Reshaping a minibinder against a DjlA N-terminal domain-containing protein

The starting design is a helical minibinder of 69 residues that lays its first helix across a mostly helical face of its target, a co-chaperone DjlA N-terminal domain-containing protein from a Myxococcales bacterium. All structures here are computed, and every verdict on binding is a prediction drawn from them, with nothing measured.

Target sequence: MSYSNPLDNLRSVRENEHFVKSNSDALEAMRLRKKAREMGEATGVTDEDLINHLVELGIDVETVRILHLVPMIQVAWANGHIDQEERALIELAAQGRGVNERPKARALLTEMLSRPPTADLCNTALDFCRLVLTAEGDDGSGIENLQELALRVAEAHGGFFGIGAVTDSERRALEQISERLHRK

Starting binder: SSIKRFYKQIKIDILKIFVLINERRIKRLKKALKKTDDPEEKEKIKKKIEKTKEAIRELREEIKKIKKQ

This is the structural model for those sequences.
Amino acid sequence: MSYSNPLDNLRSVRENEHFVKSNSDALEAMRLRKKAREMGEATGVTDEDLINHLVELGIDVETVRILHLVPMIQVAWANGHIDQEERALIELAAQGRGVNERPKARALLTEMLSRPPTADLCNTALDFCRLVLTAEGDDGSGIENLQELALRVAEAHGGFFGIGAVTDSERRALEQISERLHRK
Amino acid sequence: SSIKRFYKQIKIDILKIFVLINERRIKRLKKALKKTDDPEEKEKIKKKIEKTKEAIRELREEIKKIKKQ
């Protein structure tokens, strides 16, 4: 048998592995661009960096519709755990949105109620809410209502008659939410 | 535009959450009313129930207004 060059074999293996990896990266990039286009079409949001970041976080056209629940969840976690009354308000809000009939939305909500969402997810959700709720030159009523919703969670541990004492941790969370919702 | 439709839906959804929260509050206030014997406290609870019912009516009117925009 004539000599075969071992370097030719190594080059061929390397080229095949590079080709497979390059095609996989290209397919993933196409998938992410498709998801970003679908998100932009569903929401009307044109901020490409925000949309791309939502997609990178695993948010899709189904779960994007529940991001306005995130401020409630941020406040609920402010004391290091979610108590029964705070959980009840968040589940009630989710019921009115039909979350339980939407598997991806239900799964995301369950995850956020089991562990504190990352700061990155929370801040991205707040940026999305700000952009949407101010899109039509709104007078700020959408932002005010979202802040009030978060306040209702902080007050939930106060019982039947409405307003309980807001803890320092909850107050700080509300202030951070307010600052993010009013950023330019 | 699609952002206008999405904006309206999110705005309405937030108001609907307030309706649900207030409905839960009324249910709990009615339960507390049955447990209370003090006439002065009973009257305070009844007043809170009526105030909460008015808040629900106002929220529903605002939802209708947004749907017409």

At one end of that helix, binder I3, F6 and Y7 cover a patch around target V132. In the middle, binder I14, I17 and F18 meet the region around target N145 and L149. Farther along, binder R24 and R28 form salt bridges with target E85. Each mutant is made from, and compared with, the best design so far, called the parent.

What happens with S to D at position 2 and Y to V at position 7, both early in the first helix?

Result: The score is about level, and the parent stays. Aspartate, like serine, only grazes target E41, T43 and G44. Binder Y7 lies against target V132, L133, E136 and D138 and hydrogen bonds to D138, whereas the smaller valine reaches only V132. The contacts do not explain why that loss costs so little.

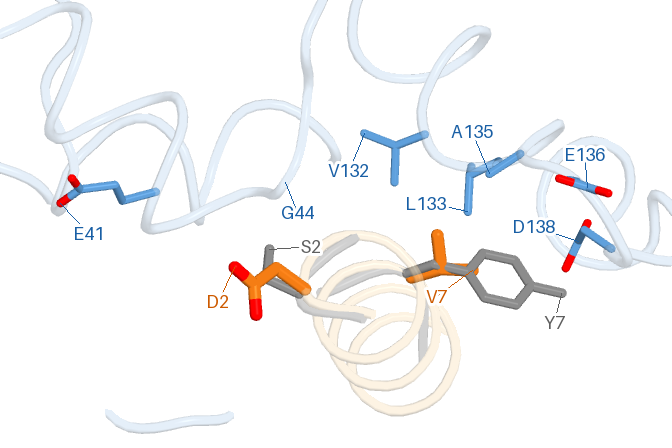
Y to V at position 7 and S to D at position 2 near target E41, V132 and D138, with old side chains gray, new ones orange and target residues blue. Here and below, any dashes link polar atoms that lie close in one sampled model; the text goes by what most predictions agree on, which may be fewer bonds.

How does I to Q at position 14, midway along the first helix, fare?

Result: The mutant outperforms in silico and becomes the parent. Isoleucine rests against target N145 and L146. Glutamine contacts N145 and L149, and hydrogen bonds to N145 and the backbone of target G142. Nearby, binder D13 gains a salt bridge with target R65, while binder K11 loses one with target D138. The site probably suits an amide because it offers polar partners that a hydrocarbon cannot satisfy.

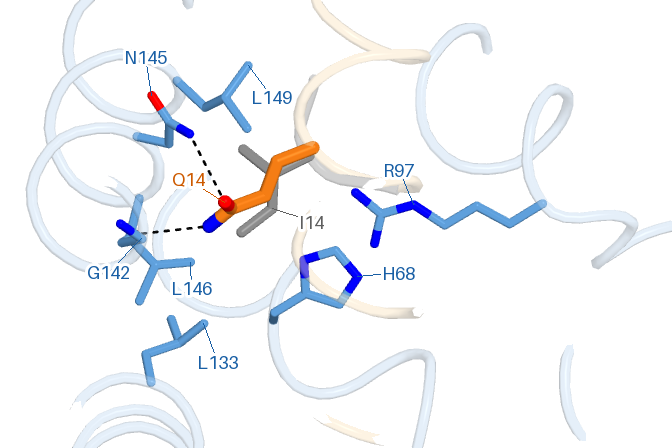
I to Q at position 14, with target G142, N145, L146 and L149.

What follows from F to Y at position 18 together with L to F at position 20?

Result: The predicted loss is large, and neither replacement is kept. Binder F18 spans target N145, E148, L149 and R152; tyrosine hydrogen bonds to E148 but stays packed only against L149. The new ring at position 20 adds target L89 to the existing L92 contact, while the distant binder F6 loses target T43 and V64. Extra bulk may shift the whole helix, though either replacement could be responsible.

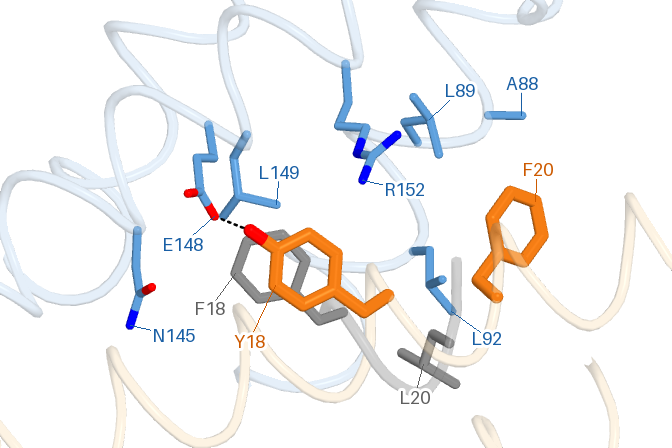
F to Y at position 18 and L to F at position 20, with target L89, L92, E148 and L149.

What about F to L at position 18 with L to H at position 59, in the second helix?

Result: The calculation has no real preference, so the parent stands. Leucine at 18 keeps target N145, E148 and L149 but gives up R152, which binder I21 and R25 now touch. Position 59, previously without a lasting contact, hydrogen bonds through histidine to target E148. Gains and losses may cancel.

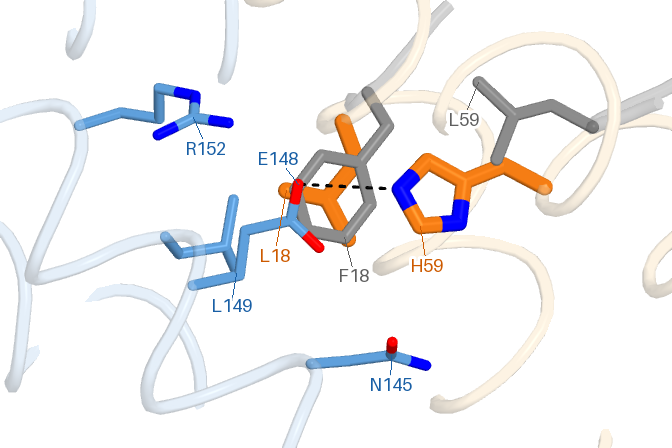
F to L at position 18 and L to H at position 59, with target N145, E148, L149 and R152.

Does R to K at position 25, later in the first helix, change anything?

Result: The modelled interface is essentially unchanged, and arginine stays. Both side chains are positive, and neither holds a steady contact with the target.

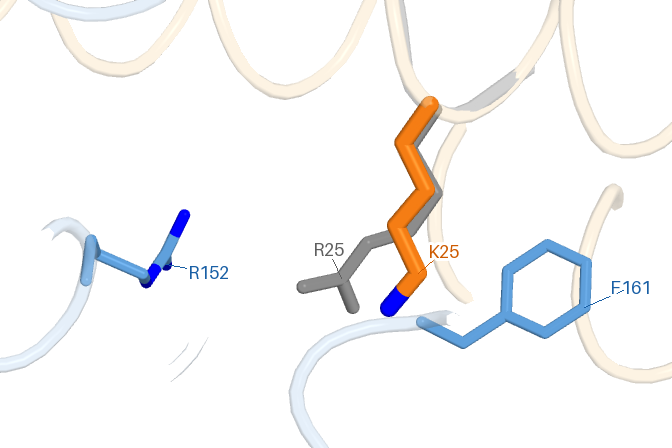
R to K at position 25, with target R152 and F161.

What does K to L at position 4, near the binder's N terminus, do?

Result: Mutant and parent roughly tie in silico, and the replacement is dropped. Lysine only brushes target E136, and leucine finds no regular partner, so the charge seems to contribute little. Binder S2 loses its hydrogen bond to the backbone of target E41 at no evident cost.

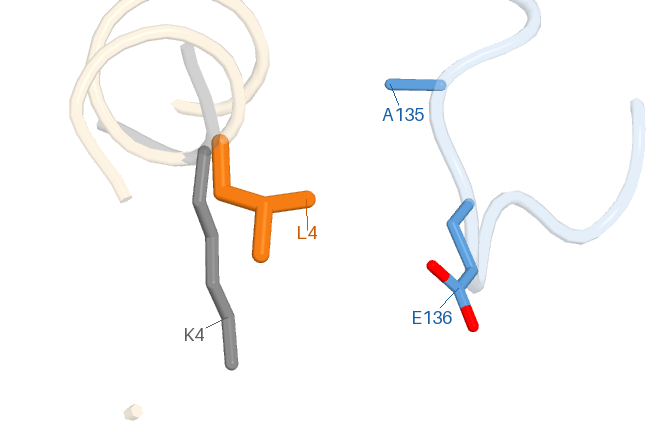
K to L at position 4, with target A135 and E136.

How does the design respond to K to E at position 11 and D to P at position 13?

Result: The modelled interface deteriorates sharply, and the parent is retained. Binder K11 touches target L133, S141 and G142 and hydrogen bonds to S141; glutamate offers only a hydrogen bond to target N145. Binder D13 forms salt bridges with target R65 and R97, while proline scarcely reaches G96 and R97. Binder Q14 also loses its bond to target N145. Lost charge pairing and proline's tendency to distort helices are plausible causes, but the charge reversal at 11 may contribute too.

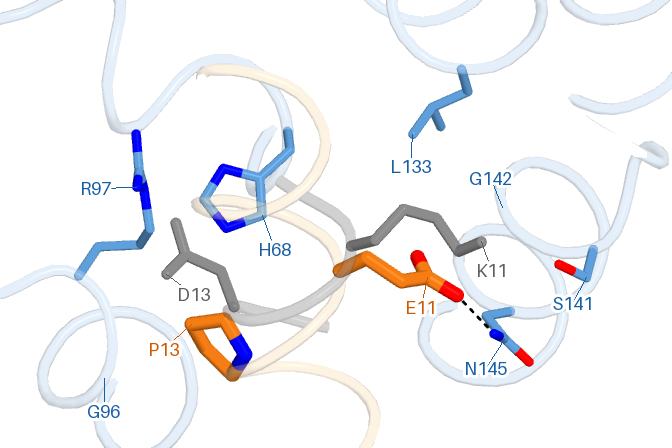
K to E at position 11 and D to P at position 13, with target R97, S141, G142 and N145.

What comes of R to Y at position 24 combined with L to H at position 59?

Result: This is a predicted gain, and both replacements enter the parent. Binder R24 pairs with target E85 and leans on L92. Tyrosine trades the salt bridge for a hydrogen bond to E85 and lies against both A88 and L92. Binder I17 and I21 gain target G96 and L92 respectively, although binder D13 loses its bridge to target R65. A ring tipped with a hydroxyl plausibly suits a nonpolar patch bordered by an acid. Position 59 has no persistent contact before or after, which points toward the tyrosine without isolating its effect.

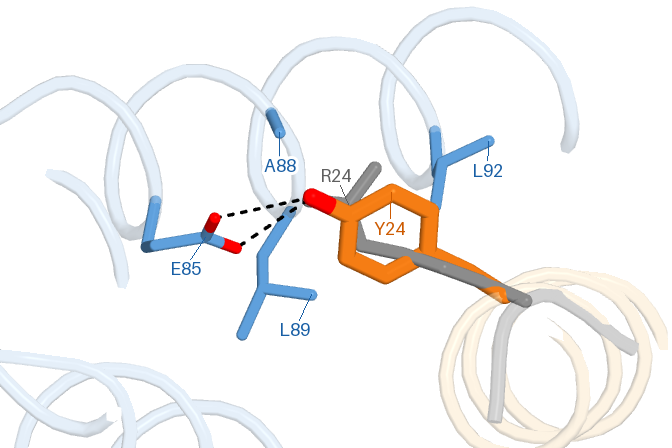
R to Y at position 24, with target E85, A88, L89 and L92.

With tyrosine now beside it, how does R to K at position 25 fare?

Result: The score hardly moves, and the parent keeps arginine. That side chain just skims target F161 and lysine has no stable contact, so little is at stake.

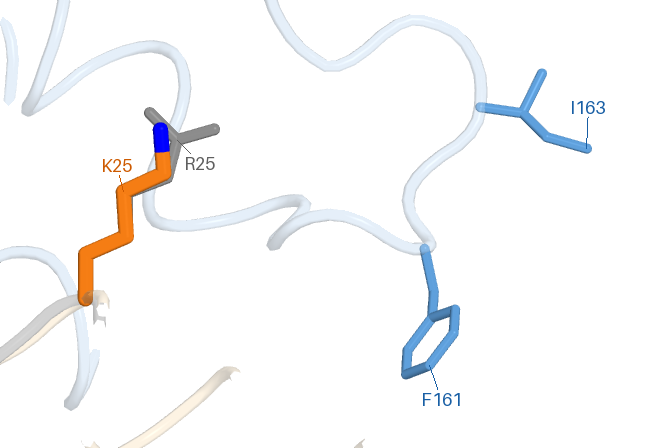
R to K at position 25, with target F161 and I163.

What is the effect of Q to L at position 14?

Result: The mutant is inferior by the score, so glutamine stays. Leucine nestles among target H68, N145, L146 and L149, but cannot make glutamine's hydrogen bonds to G142 and N145. Binder K11 also loses its packing against target S141 and G142. With both isoleucine and leucine trailing glutamine, hydrogen bonding appears to be worth more here than nonpolar contact.

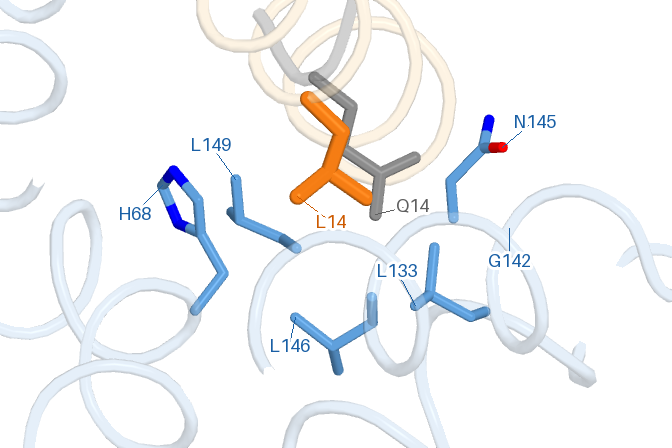
Q to L at position 14, with target H68, G142, N145, L146 and L149.

How does I to L at position 3 compare?

Result: It is about even in the calculation and is not carried forward. Both isomers sit against target G44 and A135, and leucine adds V132. This edge of the site seems to accept either nonpolar shape.

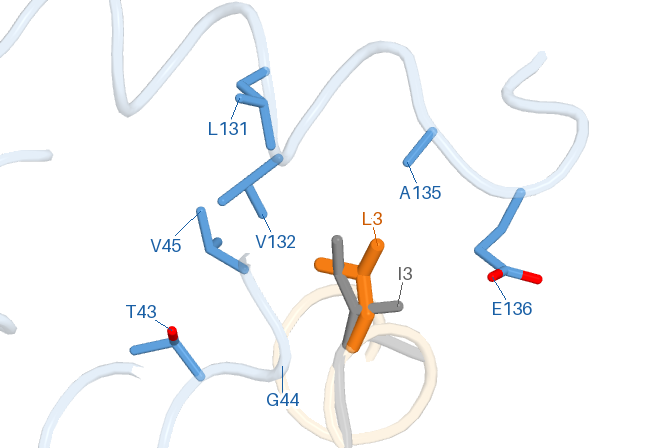
I to L at position 3, with target G44, V132 and A135.

What happens with I to T at position 10, in the first helix, and I to V at position 45, in the second?

Result: The calculation favors this mutant, which becomes the parent. Binder I10 contacts target H68; threonine keeps that contact and also touches and hydrogen bonds to target R97. Binder Q14 gains a hydrogen bond to target H68 as well. A small hydroxyl-bearing side chain may fit this polar spot and leave room for the glutamine. Neither residue at 45 engages the target steadily, so threonine is the likelier cause, though it is not tested alone.

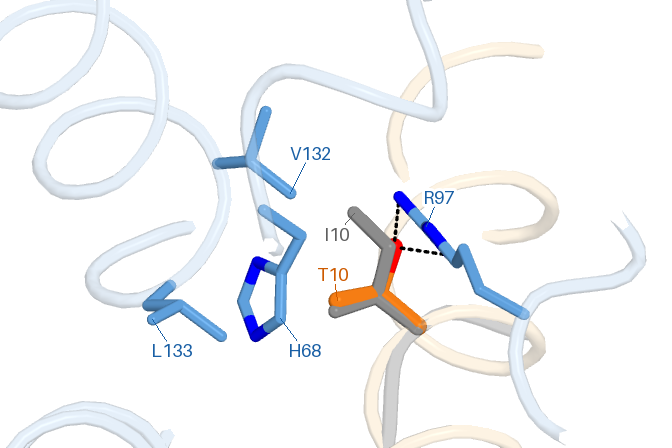
I to T at position 10, with target H68, R97, V132 and L133.

What do R to M at position 28 and K to R at position 48 bring?

Result: There is no clear predicted gain or loss, and the parent remains. Methionine keeps binder R28's contact with target F160 but forfeits the salt bridge to target E85, suggesting that this bridge is dispensable. At 48, in the second helix, lysine and arginine both make only glancing contact with target F161.

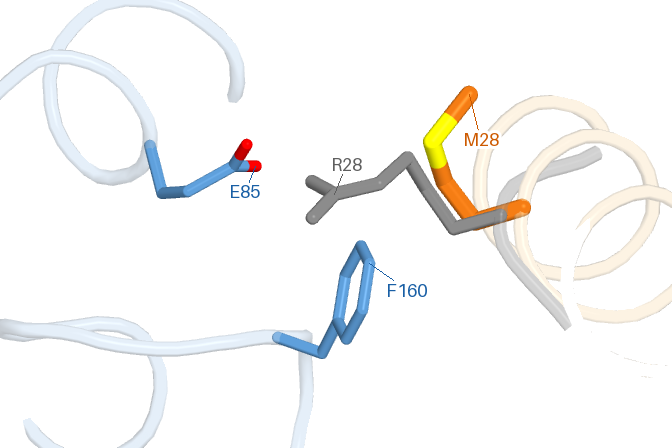
R to M at position 28, with target E85 and F160.

How do I to W at position 17 and F to N at position 18 fare together?

Result: The mutant underperforms in silico by a wide margin and is discarded. Binder I17 fits against target A93, G96 and L149. Tryptophan leaves G96, adds target H68, L69 and R97, and hydrogen bonds to the backbone of A93. Asparagine at 18 still touches target E148 and L149, but exchanges packing against N145 for a bond to its backbone. Meanwhile binder T10 loses its hold on target R97. The bulky indole may disrupt that polar arrangement, or asparagine may cover L149 too poorly; the pair cannot separate these explanations.

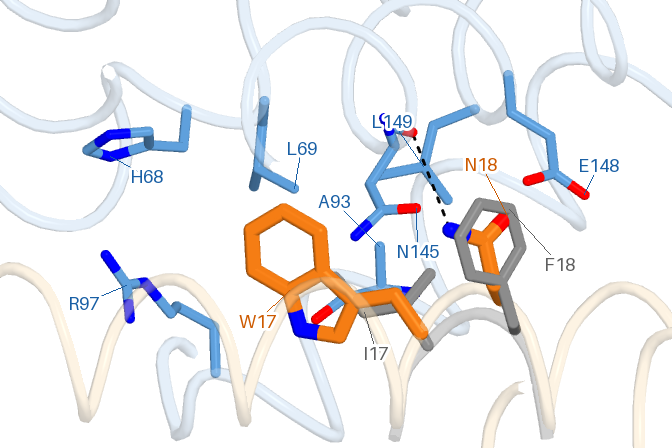
I to W at position 17 and F to N at position 18, with target H68, A93, R97, N145 and L149.

What follows from F to L at position 18 with R to K at position 28?

Result: The pair is disfavored by the calculation, and the parent stands. Leucine meets the same target N145, E148 and L149 as phenylalanine. Lysine preserves the salt bridge to target E85 but loses F160, and binder R25 comes close to the like-charged target R152. Since leucine at 18 is tolerated in an earlier parent alongside a different replacement, the lost F160 contact or the repulsion may matter, but neither is isolated.

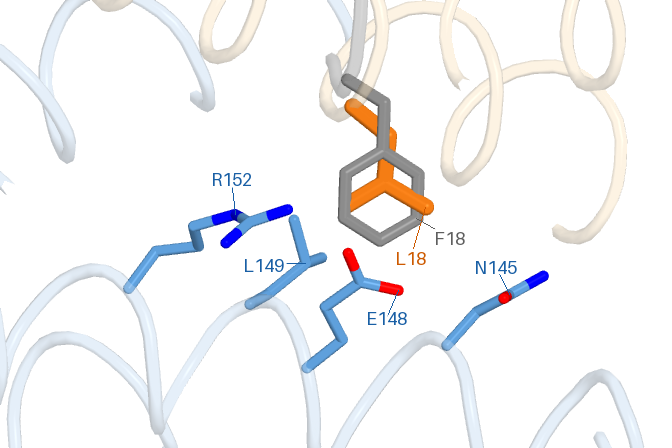
F to L at position 18, with target N145, E148, L149 and R152.

The best design overall carries I to T at position 10, I to Q at position 14, R to Y at position 24, I to V at position 45 and L to H at position 59. It is far superior to the start by the score, and its interface is predicted with confidence.

Final binder: SSIKRFYKQTKIDQLKIFVLINEYRIKRLKKALKKTDDPEEKEKVKKKIEKTKEAIREHREEIKKIKKQ

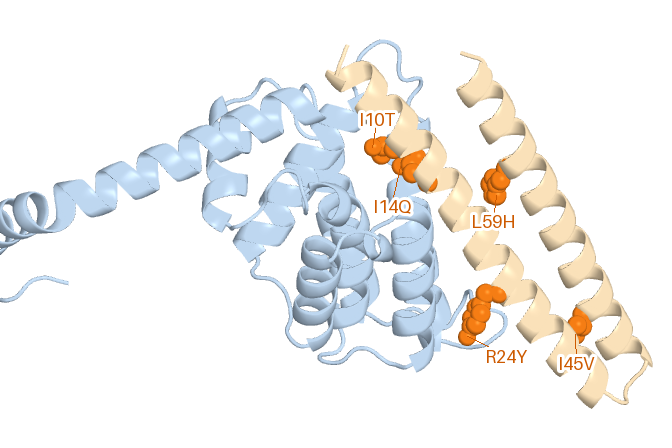
The whole final complex, with the target pale blue, the binder pale orange and side chains that differ from the start as orange spheres.

Against this target, the predictions favor a helix with a polar middle between nonpolar patches. Binder I3, F6 and Y7 cover the patch around target V132, with some latitude at 3 and 7. In the middle, the preference is for a small hydroxyl at binder 10 and an acid at 13 facing target R97, lysine at 11 near target D138 and S141, and, most clearly, an amide at 14 bonding to target H68, G142 and N145.

Beyond that, the predictions favor nonpolar binder I17, F18, L20 and I21 over target L89, L92, A93 and L149, tyrosine at 24 reaching target E85, and a long side chain at 28 that touches target F160. They argue against isoleucine or leucine at 14. On the evidence of paired replacements, they also warn against proline at 13 with an acid at 11, added bulk at both 18 and 20, tryptophan at 17 with a small polar residue at 18, and leucine at 18 with lysine at 28.